Fitting a helical minibinder to an acidic protein surface

The site on this target, a DUF4360 domain-containing protein from Pseudomonadota, mixes hydrophobic side chains on beta strands with many aspartates and glutamates. A binder must cover the greasy patches without stripping water from acids that receive no partner in return.

The target sequence is MLNHTKTVLAASALLMAASQSVSAGSVSEVEIKDVGYAGNGCPSGSASVVLAPDKKSVSVLFDDYIAEAGGSGQRRFDRKKCDIAFGLKIPSGISVSFVDADYRGFNDLPRGARASFKRDYFFAGSRGPSLTKNWRGPRSRDFTIKDRLSVFANVWSACGADVILRSKTAATVRTRPGREALMMVDSADLTTRTVYRYNFRYRRCR

The 70-residue starting binder is MDKRKATAEEVLAYAQENPEVFSDPYVRAQRINKSRRRLFQARRSGDPAAAETEEQILAVLKEFLKALAQ

A model of the two together, with the target as the first chain:
């Protein structure tokens, strides 16, 4: 058994170099622009996106993110995926922001069934944390998963930058024949808070 | 006091008569997801009539509440 272990899991900060073209108007804090989603767990039109007026939070409300297995005519394994792209405006200068990604859902798992929920994060194309939560039956209850990310940005443009924070999610259920099991993901919520900013430029955004 | 399960027609009628309740996207989403949980549990219970009722409820809710979100 090979034991040279990689460490660490830890609360990895996403470390980003953002070198982007500017958008109209600058922001002083991270703002959420929009959200896109795709996957067999979130087919087009199957989710509602609710952006808060202050643009510091957004909810993606799923009505079809469901993995089911073990029923009549169903396999003993099911996996659904949803790739969520959060469009962000990052302020000019150096900044640090917390980004909380919260997921809510429900499991109904008989004895011998298992479920998992994986989230792979990417910020401006760079790899971030990869996190997995697992459950074993018997279980019939809600779940809440809270992921805290730290975003460090250094944006040269006086107008800030538009970037993507991606959460590639997968919901998986496995069970025994005839033992129906369900996992649902009801929502993905993103909340941002800029906790430090230094703007070393005084040029106006045009 | 009748505790019978609502039909799809009764669920749709309630939604049509109370559109302000469903103006909130969180309420719409919660109602859809509640219906999906009920359908799953009805199928597992082995009661075909209950499963058919829940399937009909989910279908009418998805159509109506999705249209209302426009």
């Amino acid at each position: 058994m090979l034991n040279h272990t990689k460490t660490v899991l830890a609360a990895s900060a996403l470390l980003m170099a953002a070198s982007q073209s500017v958008s109209a108007g600058s922001v002083s804090e991270v703002e959420i622009k929009d959200v896109g989603y795709a996957g067999n767990g979130c087919p087009s039109g199957s989710a509602s996106v609710v952006l808060a007026p202050d643009k510091k939070s957004v909810s993606v409300l799923f009505d079809d993110y469901i993995a089911e297995a073990g029923g009549s005519g169903q396999r003993r394994f099911d996996r659904k995926k949803c790739d969520i792209a959060f469009g962000l405006k990052i302020p000019s200068g150096i900044s640090v922001s917390f980004v909380d990604a919260d997921y809510r859902g429900f499991n109904d798992l008989p004895r011998g069934a298992r479920a998992s929920f994986k989230r792979d994060y990417f910020f401006a194309g760079s790899r971030g944390p990869s996190l997995t939560k697992n459950w074993r039956g018997p279980r019939s209850r809600d779940f809440t998963i809270k992921d805290r990310l730290s975003v460090f940005a250094n944006v040269w443009s006086a107008c800030g930058a538009d970037v993507i924070l991606r959460s590639k999610t997968a919901a998986t259920v496995r069970t025994r024949p005839g033992r129906e099991a369900l996992m649902m993901v009801d929502s993905a919520d993103l909340t941002t808070r800029t906790v430090y900013r230094y703007n070393f430029r005084y040029r106006r955004c045009r | 006091m009748d505790k019978r399960k609502a039909t799809a027609e009764e669920v749709l009628a309630y939604a049509q008569e109370n559109p302000e309740v469903f103006s909130d996207p969180y309420v719409r989403a919660q109602r859809i997801n509640k219906s999906r949980r009920r359908l799953f549990q009805a199928r597992r219970s082995g009661d075909p009539a209950a499963a058919e009722t829940e399937e009909q409820i989910l279908a009418v809710l998805k159509e109506f509440l999705k249209a209302l979100a426009q």

Structures and changes in binding are all computed here, and none is measured. Each round mutates the parent sequence, meaning the best design so far. Mutations are always in the binder, whose third helix (including positions 25 to 45) faces the site.

The first round tries Y26F+I32M+N33E+R36K. On the target, binder Y26 hydrogen-bonds to S59, I32 touches D63, N33 bonds to the F62 backbone, and R36 pairs with D64. The predicted result is a large loss relative to the parent sequence. The S59 bond and the D63 packing of position 32 go, and K36 misses target D64. Binder E33 pairs with target R104 but sits near target D186, where repulsion may add to the cost.

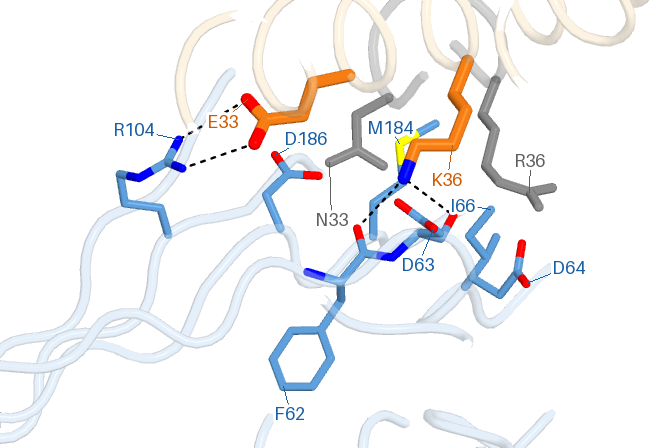
R36K and N33E near target D63, D64, R104 and D186, with old side chains gray, new ones orange and target residues blue. Only one of the repeated predictions is pictured each time, with dashes for its possible hydrogen bonds; only those that persist from model to model count as bonds in the text.

Next comes R37Y+R44E+K66N. Binder R37 forms salt bridges with target D142 and D186, R44 with target D108, while K66 on helix 4 grazes target G45. With these introduced, predicted affinity falls sharply. No reliable pose emerges, but removing positive charge and placing an acid opposite target D108 plausibly suit this surface poorly.

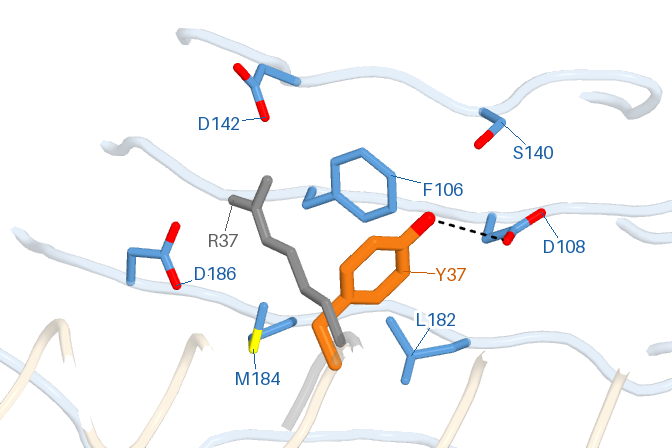
R37Y beside target F106, D142, M184 and D186.

N33V+R36H+R44H+K62Y replaces the binder's backbone bond to target F62, the salt bridges of R36 and K62 to target D64, and that of R44 to target D108. The complex is predicted to be much less tight. Its geometry is uncertain, though valine cannot form side-chain hydrogen bonds and mostly neutral histidine is a weak partner for acids.

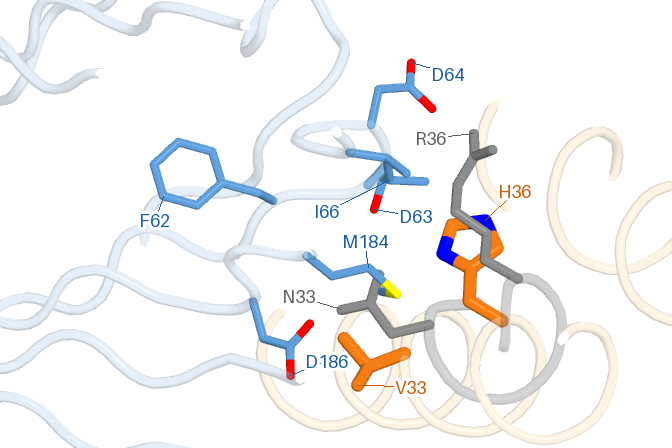
R36H and N33V near target F62, D63, D64 and M184.

Y26F+R36M+F40I alters binder Y26, which lies on target V50, S59 and L61; R36, which grips target D63 and D64; and F40, which covers target D108 and E180 to L182. The variant is dropped, with far weaker predicted binding. Without a trustworthy pose, lost polar bonds and a lost ring are both possible causes.

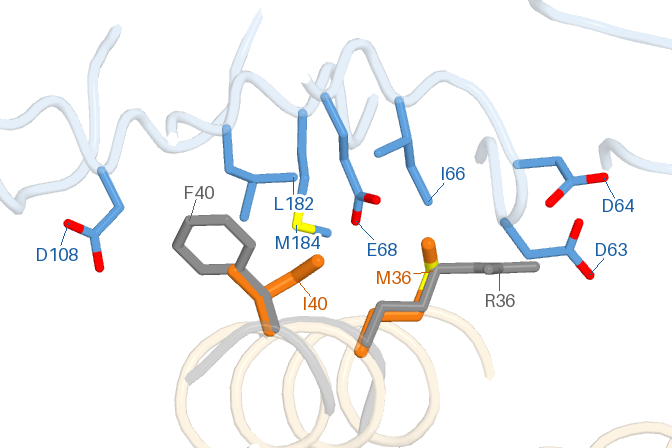
R36M and F40I, laid onto the earlier pose, near target D63, D64, D108 and L182.

N33Q lengthens a binder amide that bonds to the target F62 backbone and rests on target M184 and D186. After this mutation, the binder shows a predicted gain in affinity. Q33 keeps those contacts and also bonds to the target D186 backbone, probably thanks to its extra methylene. N33Q joins the parent sequence.

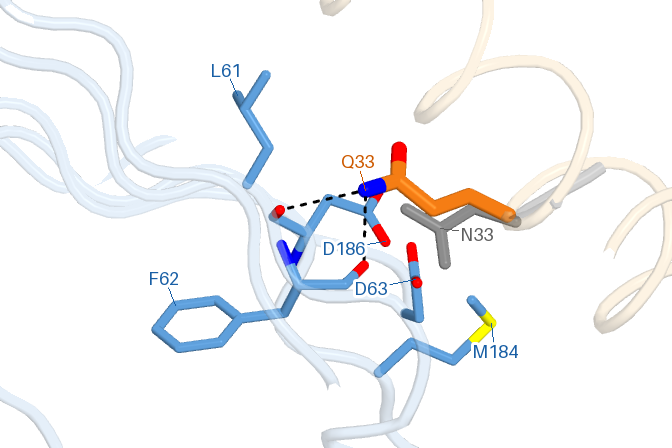
N33Q among target F62, M184 and D186.

In P25G+A29P+K62Q, the outgoing binder residues touch target V50, L61 and D64, respectively. The combination seems to diminish predicted affinity greatly. The model finds no dependable pose; proline may distort the helix at position 29, while the other mutations remove a packing surface and a charge.

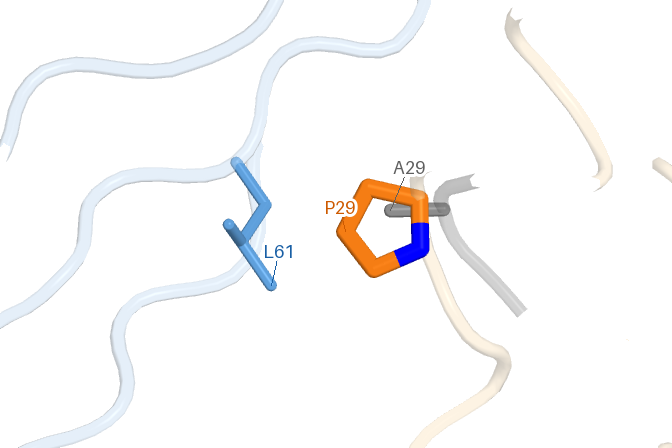
A29P, laid onto the earlier pose, beside target L61.

R44K changes a binder residue that pairs with target D108 and leans on target E180. The computed result is parity with the parent sequence. Lysine makes the same contacts, suggesting that either long cation serves. The parent sequence is unchanged.

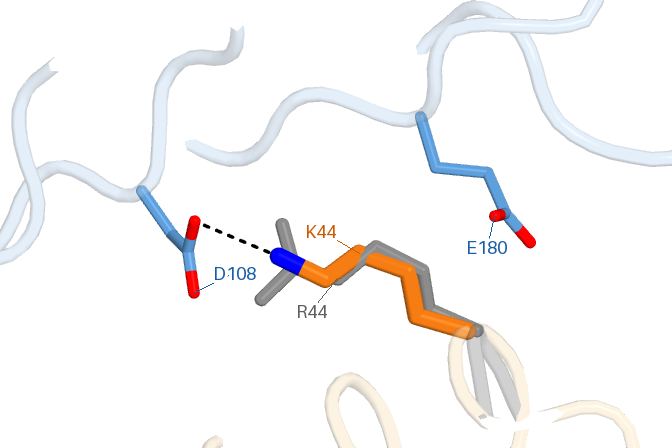
R44K beside target D108 and E180.

R43K makes the same swap where the binder only brushes target E180. With it introduced, predicted affinity holds steady. K43 is equally peripheral, which probably explains the tie, and it is not kept.

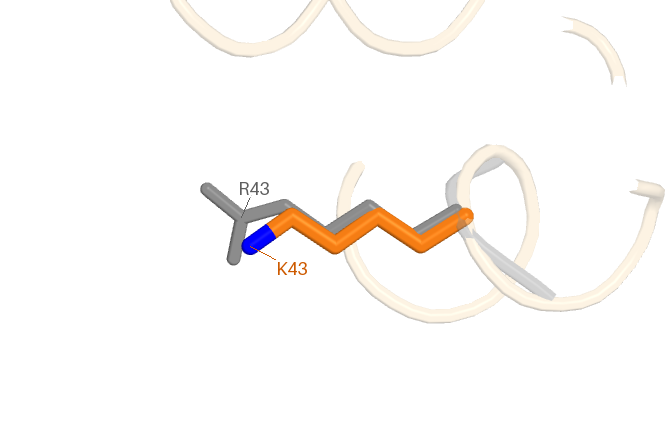
R43K, with no target residue close enough to draw.

The next round combines R4P+A29H+R36N+R44K. Binder R4, in a loop, has no stable target contact; A29 touches target L61, R36 engages target D63 and D64, and R44 pairs with target D108. This complex is predicted to bind more tightly, and becomes the parent sequence.

Binder H29 keeps L61 and adds hydrogen bonds to target D63 and the F62 and D186 backbones, while binder Q33 trades its backbone bonds for the target D186 side chain. N36 gives up the target D64 salt bridge but retains the D63 backbone bond, and binder R43 now pairs with target E68. The histidine's network is an appealing explanation, but no variant isolates it.

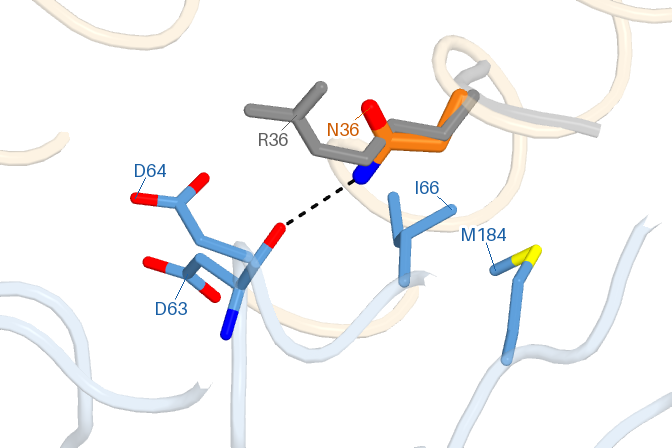
R36N near target D63, D64, I66 and M184.

F40T+Q41F+K66E replaces the binder ring lying over target E68, D108 and E180 to L182, an amide bonded to target D108, and a lysine loosely near target D63 and D64. The variant is set aside, as it is expected to bind far worse. No convincing pose appears. Reduced packing, a lost hydrogen bond and added negative charge could each contribute.

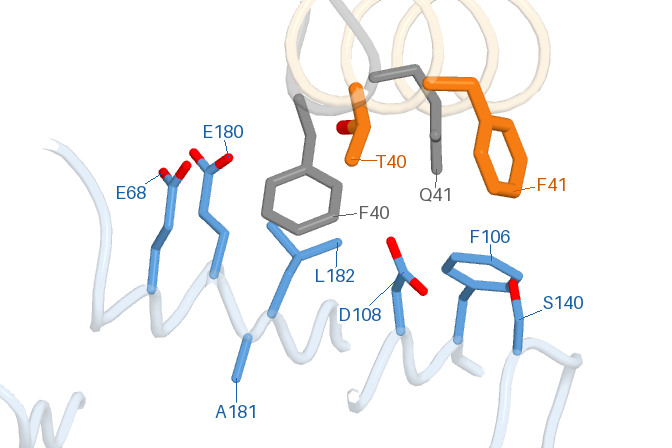
F40T and Q41F near target F106, D108, E180 and L182.

R37D+F40N+K62Y changes the binder arginine bridging target D142 and D186, the ring against target L182, and the lysine paired with target D64. Afterward, the binder shows a large predicted loss in affinity. The pose is unresolved, but an aspartate facing target aspartates is likely to be repelled.

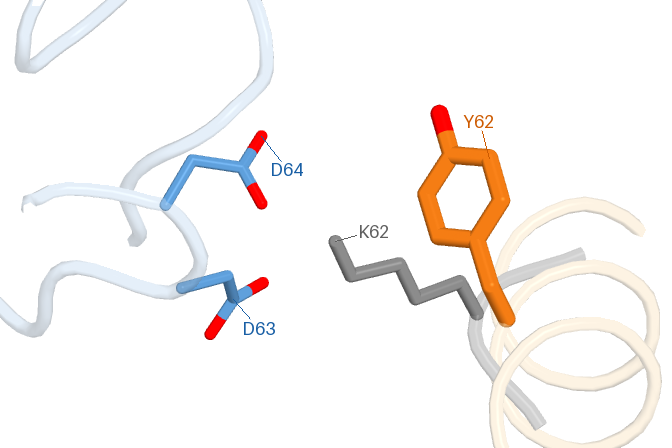
K62Y, laid onto the earlier pose, near target D63 and D64.

In I32T+N36S+R37K+K66E, binder I32 and N36 initially contact target D63, R37 pairs with target D142 and D186, and K66 skims the site. Together they seem to lower predicted affinity steeply. T32 still touches D63, but S36 loses the D63 backbone bond and target I66, and K37 no longer pairs with D186. New bonds from binder R28 and Q33 to target S48 and F62 apparently cannot compensate for the shorter side chains and added acid.

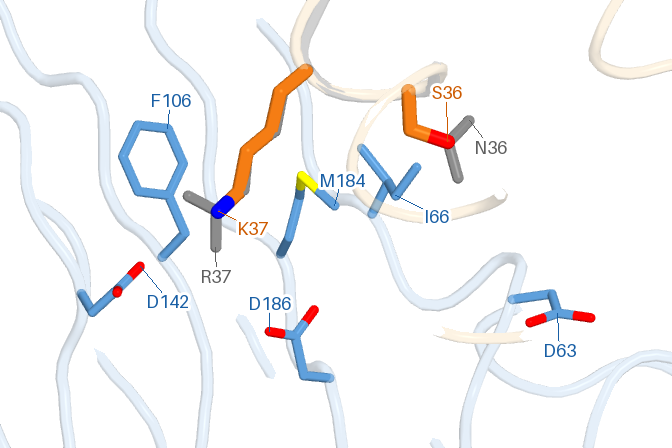
R37K and N36S near target D63, I66, D142 and D186.

K34R concerns a helix 3 residue with no lasting target contact. Computed binding comes out level with the parent sequence. The arginine finds no partner either, consistent with the tie, and is not retained.

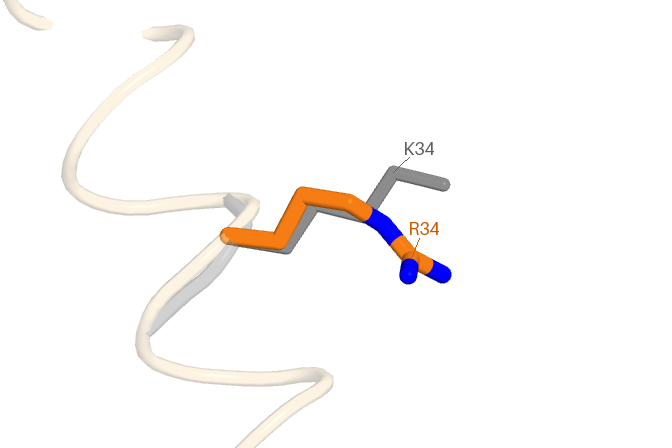
K34R, with no target residue within drawing range.

R43K+S45A+L65F alters the binder arginine paired with target E68 and residues on helices 3 and 4 that make no steady target contact. With these introduced, predicted affinity rises, and all are carried forward. K43 keeps the salt bridge, A45 and F65 stay off the target, and binder H29 stops packing on target F62. The contacts do not explain the gain; a steadier binder fold is one possibility.

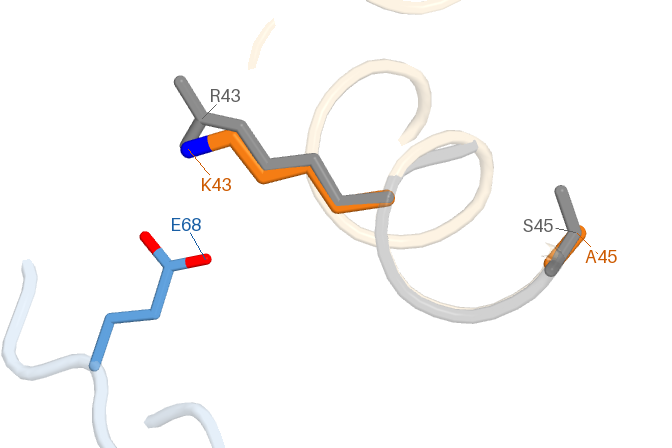
R43K and S45A, with target E68.

Y26F, now alone, removes the binder hydroxyl bonded to target S59. The complex is predicted to bind about as tightly as before. F26 still covers target V50, S59 and L61, so the hydroxyl appears dispensable and was probably not behind the earlier losses involving Y26F. The parent sequence keeps tyrosine.

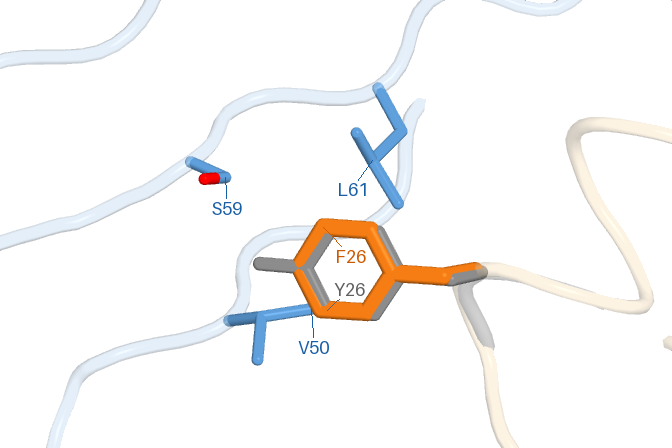
Y26F against target V50, S59 and L61.

F40I alone replaces the binder ring spanning target E68, D108 and E180 to L182. The variant is dropped, with much weaker predicted binding. I40 touches target F106, D108 and L182 but leaves E68, E180 and A181, and binder Q41 loses its bond to D108. Despite added contacts from binder H29 and Q33, a branched aliphatic side chain apparently cannot substitute for the broad ring.

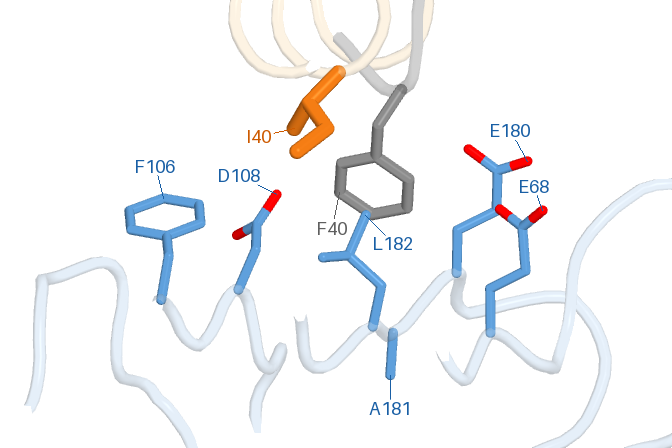
F40I among target E68, F106, D108, E180, A181 and L182.

The best design carries R4P+A29H+N33Q+R36N+R43K+R44K+S45A+L65F and is predicted to bind far better than the start, with a confidently modelled interface. Its sequence is MDKPKATAEEVLAYAQENPEVFSDPYVRHQRIQKSNRRLFQAKKAGDPAAAETEEQILAVLKEFFKALAQ

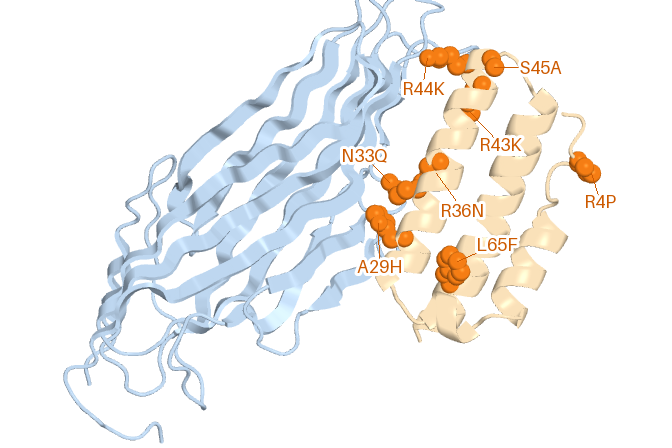
The final complex, with the target pale blue, the binder pale orange and side chains that differ from the start as orange spheres.

Against this target, the predictions favor aromatic rings at binder position 40, over target E180 to L182, and at position 26, over target V50 and L61, where tyrosine and phenylalanine both serve. Between them, they favor hydrogen bonding to the target around F62, D63 and D186, supplied by binder H29, Q33 and N36, although only glutamine was shown to help alone.

They also favor cations opposite the acids: arginine at binder position 37 for target D142 and D186, lysine or arginine at 43 and 44 for target E68 and D108, and lysine at 62 for target D64. The clearest thing to avoid is replacing the ring at 40 with a smaller side chain. Acids at binder positions 33, 37, 44 or 66, proline at 29, and replacements of R37 or K62 also look unfavorable, though these were tried only in combination.